Researcher: The target is an archaeal carrier domain-containing protein, possibly just one domain of it, and the binder is a nanobody.

Target: MTDFEDKLLEILSKVLLLEKNAISDDLRRKDFEAWDSMAHLIIVSEIENEFEIFFEDEEVIDLWTVGDIKKVLSTKLSP

Starting nanobody: QVQLVESGGGLVQPGGSLRLSCAASGFTVSSNLMGWYRQAPGKQRELVARFLRMRPPIYADSVKGRFTISGDNAKNTVYLQMNSLKPEDTAVYYCNALVPSESDPDRIYSYWGQGTQVTVSS

This is the structural model for those sequences.
Amino acid sequence: MTDFEDKLLEILSKVLLLEKNAISDDLRRKDFEAWDSMAHLIIVSEIENEFEIFFEDEEVIDLWTVGDIKKVLSTKLSP
Amino acid sequence: QVQLVESGGGLVQPGGSLRLSCAASGFTVSSNLMGWYRQAPGKQRELVARFLRMRPPIYADSVKGRFTISGDNAKNTVYLQMNSLKPEDTAVYYCNALVPSESDPDRIYSYWGQGTQVTVSS
């Protein structure tokens, strides 16, 4: 587990009220009731603040799974 | 119908200040992720500031300490206070909102205003 992935799991655990070990890459916001649109916007805001990066508006809309977030975030942290 | 209307742009000398306004209709600014972007001639659009109400805003490094994003719920308006303006701040400034759908709780829409020109020049 990389440094950024551990911090990402901390954010997700806090907002979604899940233990970090219960959060898999396949966890999908459409399929998990606590991950509604408001929780998603909070998660985006926390990630942007924590990592000092910006998601494009299209990226925010298209981030559905934890795996999706990891891929896009990895790209922004490693130019 | 969702609309975002920017105003407050203009011509200002280096070191000056402007306050941009983004008046929203069709949704409430306090419940949505609001941001300001800018695009200079020949450059890609870049995010300037973004915030979700009641949470700390985030800023592009180039504007930190000089620009402040804020909201006024009574007027359903988001502001960008721009101080210590520099020639490199010259751009069209756009308001953006990421708004959850009322009919599909997992869908988020992106809305843009038409932009307001800011020119910083002697």

What is the site like?

Modeller: It spans helices and loops, with greasy patches around target L41, F54 and I61 beside acidic E48 and D57. Numbering is sequential along each chain, not an antibody scheme. All structures and binding outcomes here are computed, and none has been measured. Each step is compared with the baseline, the best design so far.

Researcher: Take P57L, Y59F and Y109L. The old residues only graze target N49, F54 and I61, respectively. Does this variant outperform the baseline?

Modeller: No, it is predicted to underperform. L57 reaches target S45, but binder R55 and K64 lose their salt bridges, perhaps because CDR2 shifts.

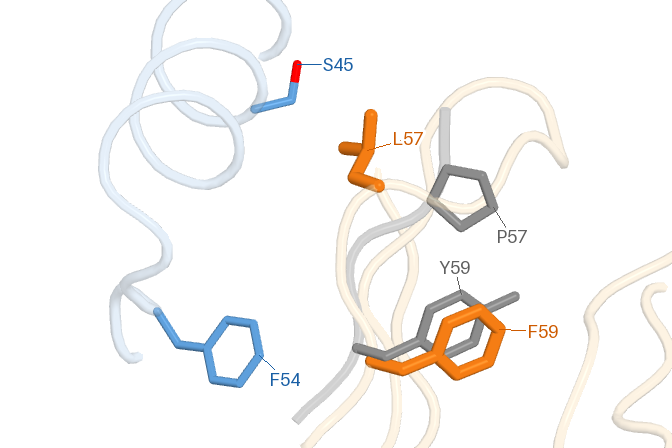
P57L and Y59F near target S45 and F54, with old side chains gray, new ones orange and target residues blue. In every panel, a dashed line is a polar contact in that particular model; the text goes by what most predictions agree on, which may be fewer bonds.

Researcher: Suppose we make Y59F, I108Y and S110H. In CDR3, I108 rests on target S37, H40 and I61, and S110 hydrogen-bonds to target D57. An upgrade?

Modeller: A large predicted downgrade, with no reliable docking. Rings may crowd those CDR3 positions, though the swaps can't be separated.

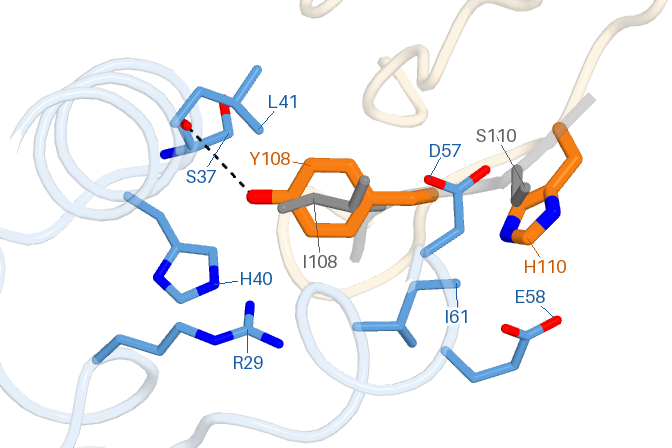
I108Y and S110H near target H40, D57 and I61.

Researcher: Next are L98E, P105I and R107K in CDR3. L98 covers target D57, V60 and I61, P105's backbone bonds to target S37, and R107 brushes it. Weaker or stronger?

Modeller: Much weaker, it appears, and the model can't place it. An acid on that greasy patch, beside target D57, is a plausible cause.

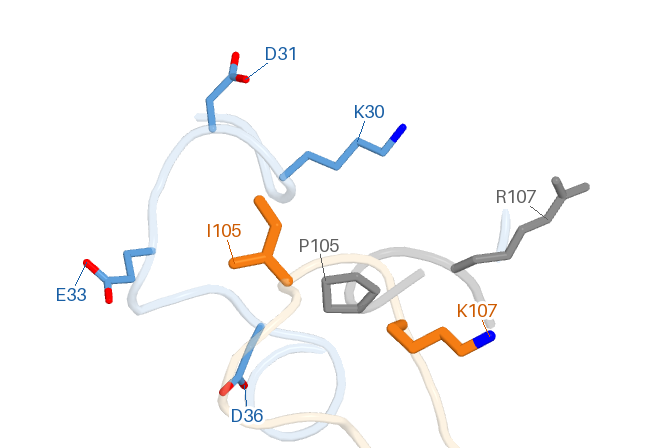
P105I and R107K near target K30 and D36.

Researcher: True or false: L33Q, Y59W and L98D would favor binding. L33, in CDR1, lies against target L41.

Modeller: False; the prediction is far worse, with no trustworthy complex. Making both leucines polar probably sacrifices hydrophobic contact.

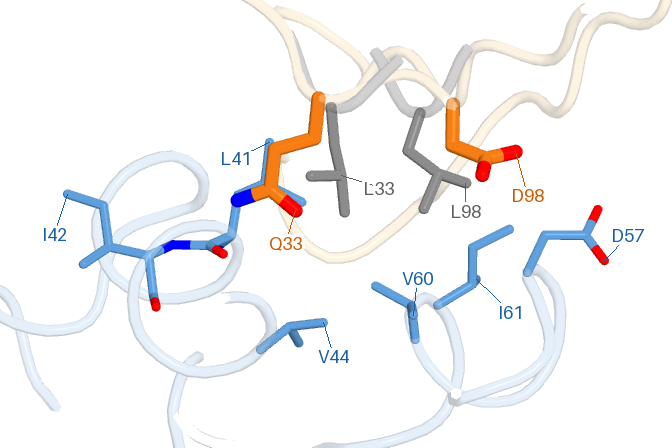
L33Q and L98D, laid onto the earlier pose, near target L41 and V60.

Researcher: Is L52I with I108F and S110Y worth synthesizing for tighter binding? L52, in CDR2, meets target L41 and I42.

Modeller: No, it is expected to bind far worse, and its placement is uncertain. Again, rings at binder 108 and 110 may be too bulky.

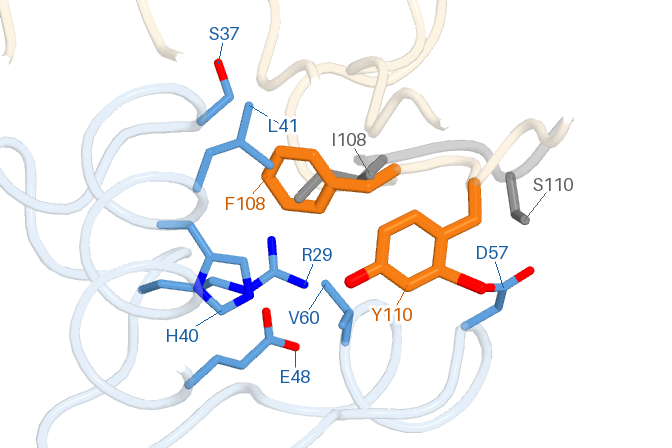
I108F and S110Y near target H40, L41 and D57.

Researcher: With Y59W alone, at the fringe of target F54, does the binder hold on differently?

Modeller: Not really, by the prediction. Despite small gains elsewhere, tryptophan still only skims F54, which suggests this position contributes little.

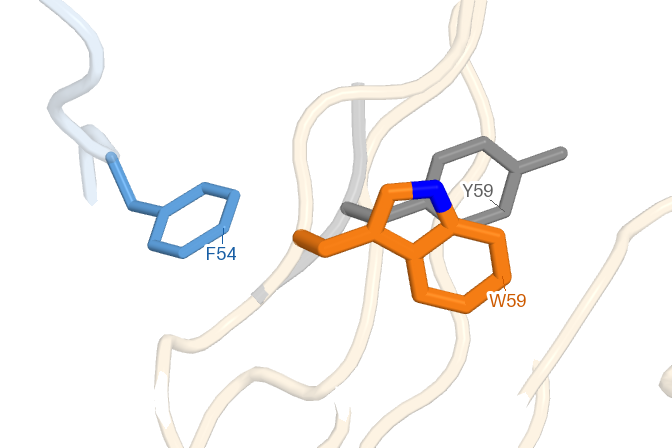
Y59W beside target F54.

Researcher: Would L52I, R107F and I108S beat the baseline? They alter contacts with target I42, S37 and H40, among others.

Modeller: No, they fall far short in the prediction, without a dependable pose. Serine may leave I108's hydrophobic seat unfilled, though L52I is also a suspect.

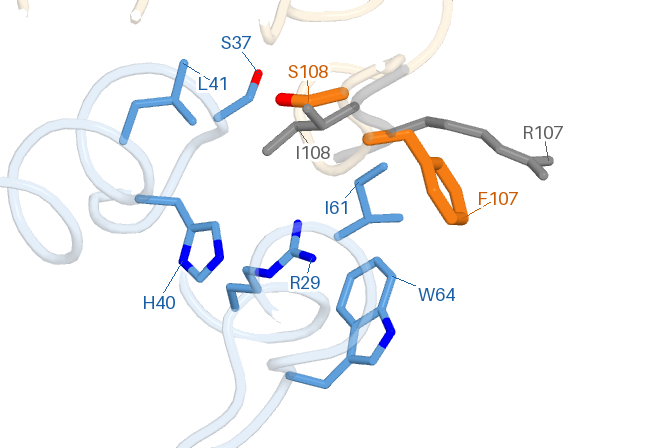
I108S and R107F near target S37, H40 and I61.

Researcher: Suppose we swap in R50Y. This CDR2 arginine forms a salt bridge with target E48 and bonds to target F55's backbone. An upgrade?

Modeller: No, a steep predicted downgrade. This swap alone leaves the docking unresolved, likely because tyrosine can't supply arginine's charge or reproduce its bonding.

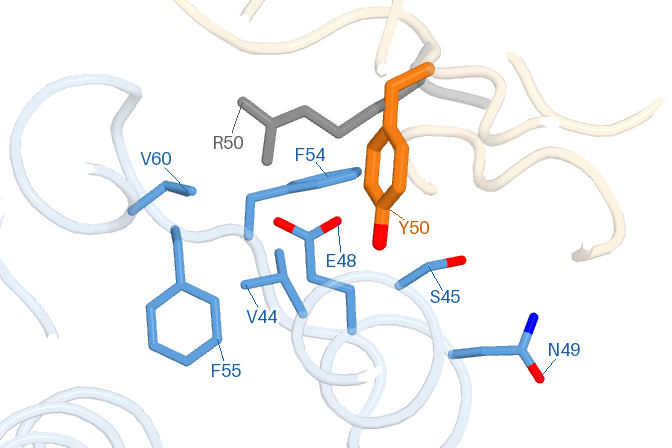
R50Y, laid onto the earlier pose, near target E48 and F55.

Researcher: Consider P56A, I58M and P100Y. P56 grazes target N49, I58 lies on target E48 and F54, and P100 on target S37 and L41. Weaker or stronger?

Modeller: Apparently neither, as modelled. M58 adds target N49 and E52, Y100 trades target L41 for M38, and binder W112 loses its bond to target D57. Gains and losses may cancel.

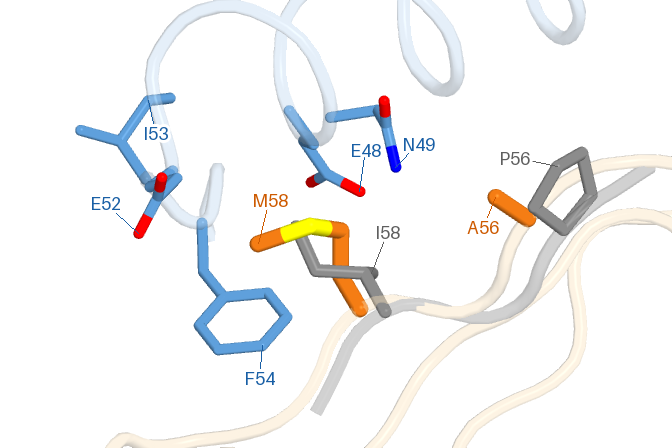
I58M and P56A near target E48, N49 and F54.

Researcher: True or false: R50H, L52I and I108T would favor binding. They replace residues facing target E48, I42 and H40.

Modeller: False; they are predicted to disfavor it heavily, and no convincing complex emerges. Histidine is short and mostly neutral, so losing the arginine might suffice.

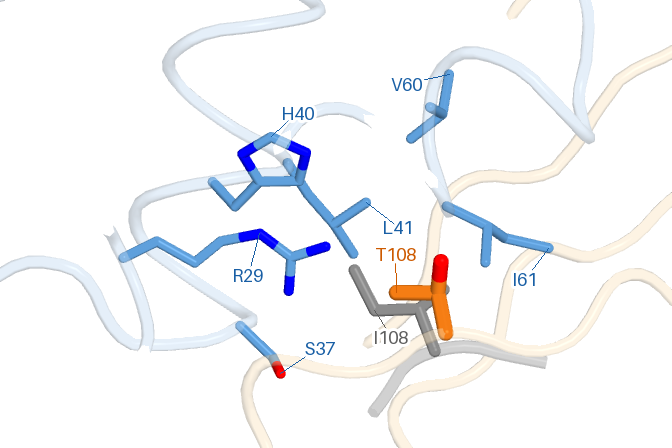
I108T, laid onto the earlier pose, near target H40 and I61.

Researcher: Is D106Y worth making? This CDR3 aspartate touches target K30 and W64, and its backbone bonds to target R29.

Modeller: Likely yes; predicted binding improves, and it becomes the baseline. Tyrosine keeps those contacts and adds target W35 and D36. The ring probably covers more of that loop while removing a charge from an acidic neighborhood.

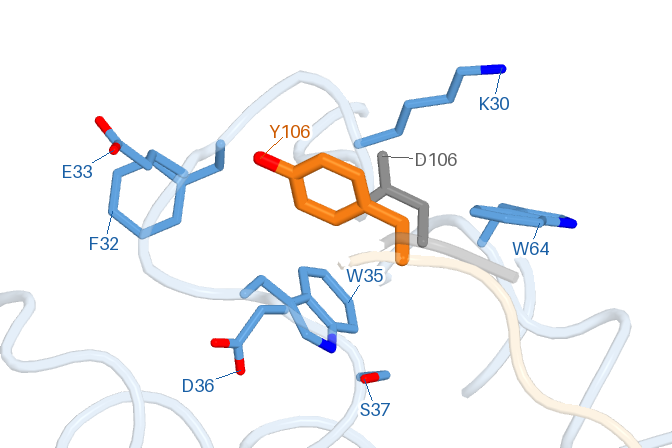
D106Y near target K30, W35, D36 and W64.

Researcher: Do P57A, I58N and R107E change the hold? P57 skims target N49, I58 now contacts target E48, E52 and F54, and R107 brushes target S37 and W64.

Modeller: Yes, it is modelled to hold better, so all three carry forward. N58 hydrogen-bonds to the backbone of target E48 and I53, E107 meets target W64, and Y106 bonds to target E33's backbone. Asparagine's amide suits exposed backbone, but the credit can't be assigned.

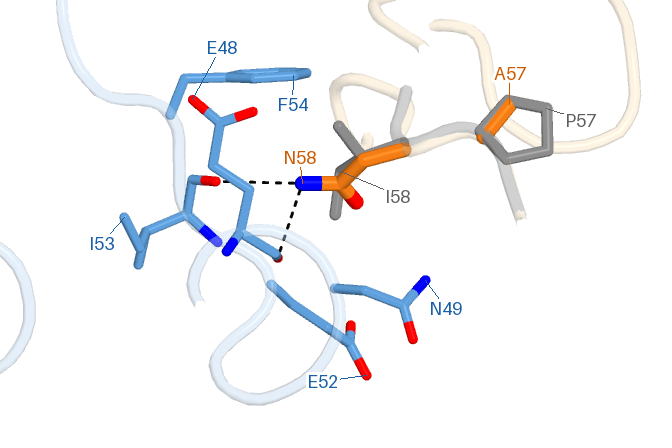
I58N and P57A near target E48, N49 and I53.

Researcher: Do R55I, P56G and P100A outperform that? R55 touches target I42 and forms a salt bridge with target E46, while the prolines sit by target N49 and S37.

Modeller: They do in the prediction, giving a new baseline. I55 lies along target S45 and E46, and A100 meets target S37 and M38, though binder Y106 and E107 leave target W64. Replacing the prolines may let the loops settle, and that salt bridge seems dispensable here.

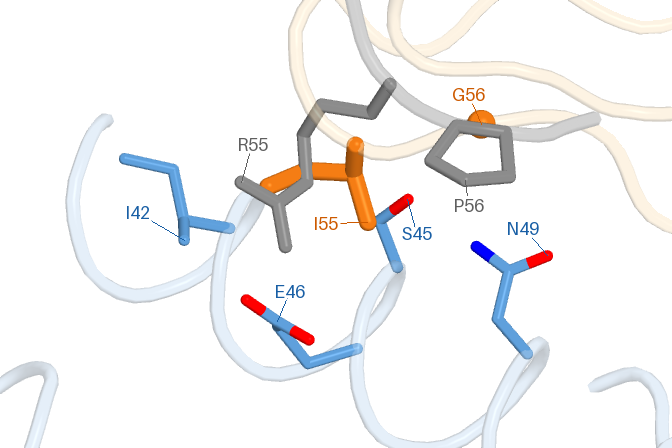
R55I and P56G near target S45, E46 and N49.

Researcher: Suppose we add L98P, where leucine still covers target D57, V60 and I61. An upgrade?

Modeller: No, a predicted downgrade. Proline touches target L41 and V60 but gives up D57 and I61, and binder I108 loses I61 too. It is probably too short and may distort CDR3.

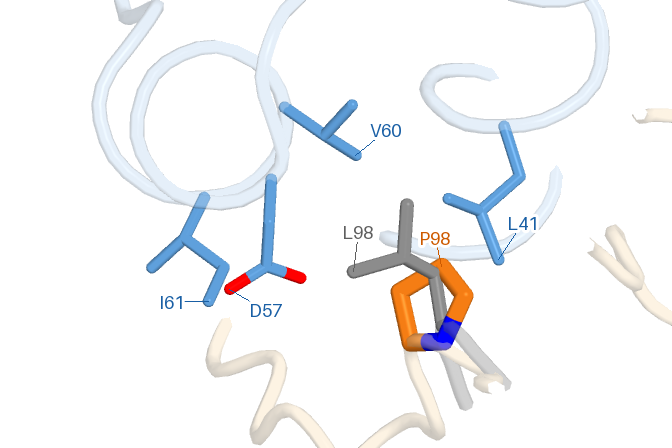
L98P near target L41, V60 and I61.

Researcher: And I55L, replacing the isoleucine on target S45 and E46: weaker or stronger?

Modeller: Neither, it appears from the model, so I55 stays. Leucine moves to target I42, and its backbone bonds to target N49, seemingly an even trade.

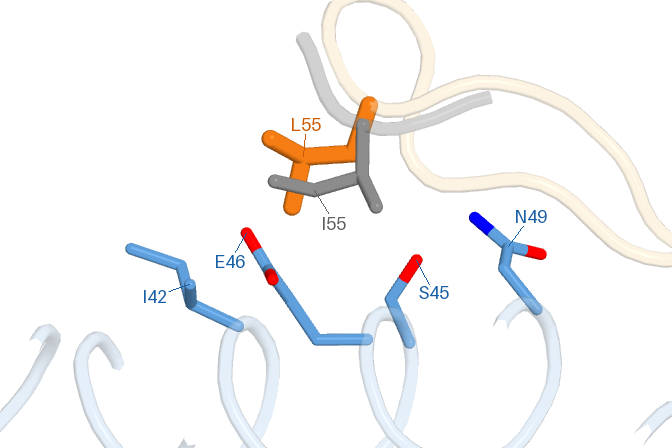
I55L near target I42, S45 and N49.

Researcher: True or false: L52V, N58R and E107D would favor binding. L52 now touches target I42 and S45, N58 bonds to the target's backbone, and E107 is peripheral.

Modeller: False; computed binding is far worse. V52 loses target I42, while R58 touches more residues but trades the backbone bond with target I53 for one with E52. Fit may matter more than extra contact.

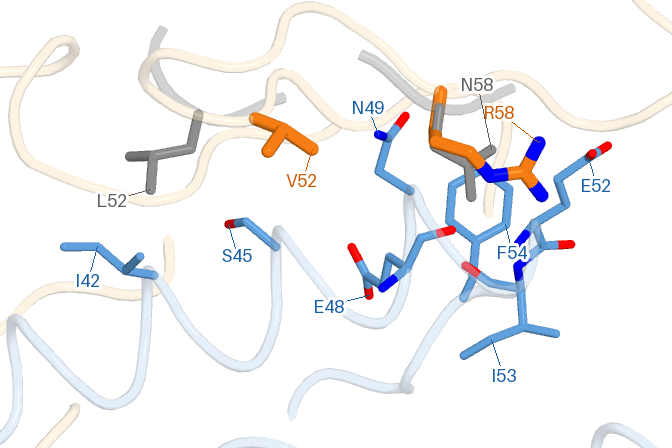
N58R and L52V near target I42, E48 and I53.

Researcher: Are N32Y, R50L and I108E worth synthesizing? N32, in CDR1, grazes target L41, R50 pairs with target E48, and I108 sits among target S37, H40, L41 and I61.

Modeller: No, the expected binding is far poorer, with no credible pose. Removing the salt bridge and putting charge in a greasy spot could each hurt.

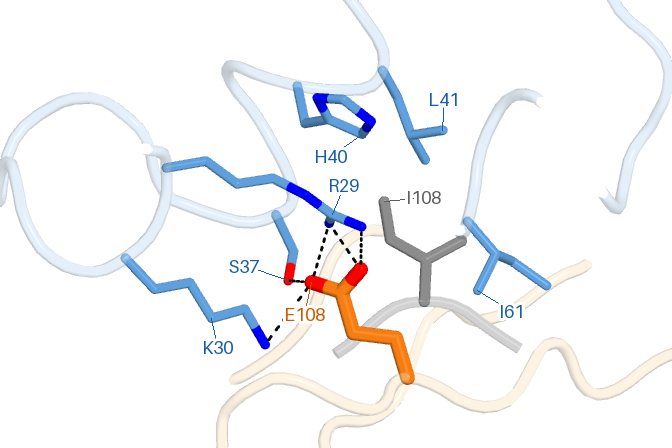
I108E near target H40, L41 and I61.

Researcher: Do G56V, E107S and S110Y change the hold? G56 skims target S45 and N49, E107 skims target S37 and W64, and S110 bonds to target D57.

Modeller: Yes, it loses much of its predicted hold. Y110 bonds to target E58 instead, while binder R50 and I55 lose contact with target E48, S45 and E46. The added bulk may displace the binder.

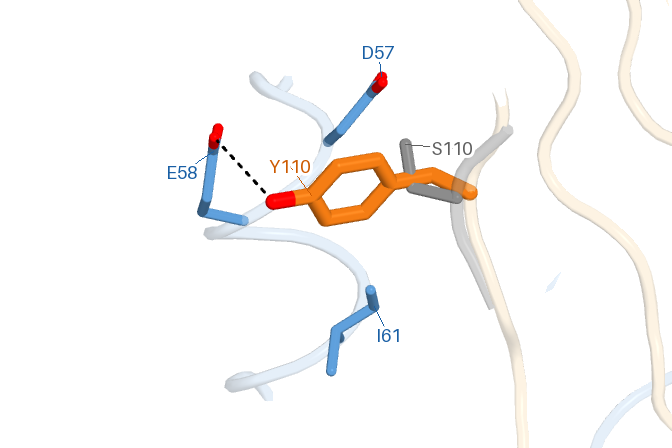
S110Y near target D57, E58 and I61.

Researcher: Which design comes out best?

Modeller: The one carrying R55I, P56G, P57A, I58N, P100A, D106Y and R107E. It is predicted to bind far better than the start, with a confidently modelled interface.

Final nanobody: QVQLVESGGGLVQPGGSLRLSCAASGFTVSSNLMGWYRQAPGKQRELVARFLRMIGANYADSVKGRFTISGDNAKNTVYLQMNSLKPEDTAVYYCNALVASESDPYEIYSYWGQGTQVTVSS

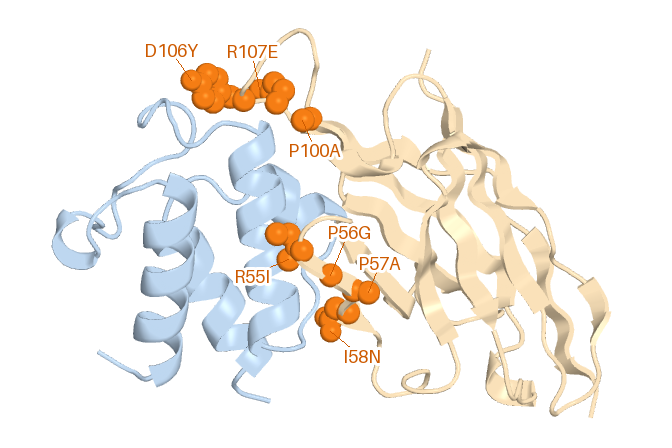
The final complex, with target pale blue, binder pale orange and changed side chains as orange spheres.

Researcher: So what does this target want?

Modeller: The predictions favor arginine at binder 50, pairing with target E48, and leucine at 98, covering target V60 and I61. Tyrosine at 106 suits the loop around target W35. Single swaps support each of these.

Grouped swaps suggest, less firmly, keeping binder L33, L52 and I108 on the hydrophobic surface around target L41 and I42, and a small hydrogen-bonding serine at 110 for target D57. The favored design also has asparagine at 58 bonding to the target's backbone, small residues at 56, 57 and 100, and isoleucine at 55, where leucine does about as well.

The predictions argue against replacing binder R50, putting acids or proline at 98, making 108 polar or aromatic, and crowding 110 with a ring.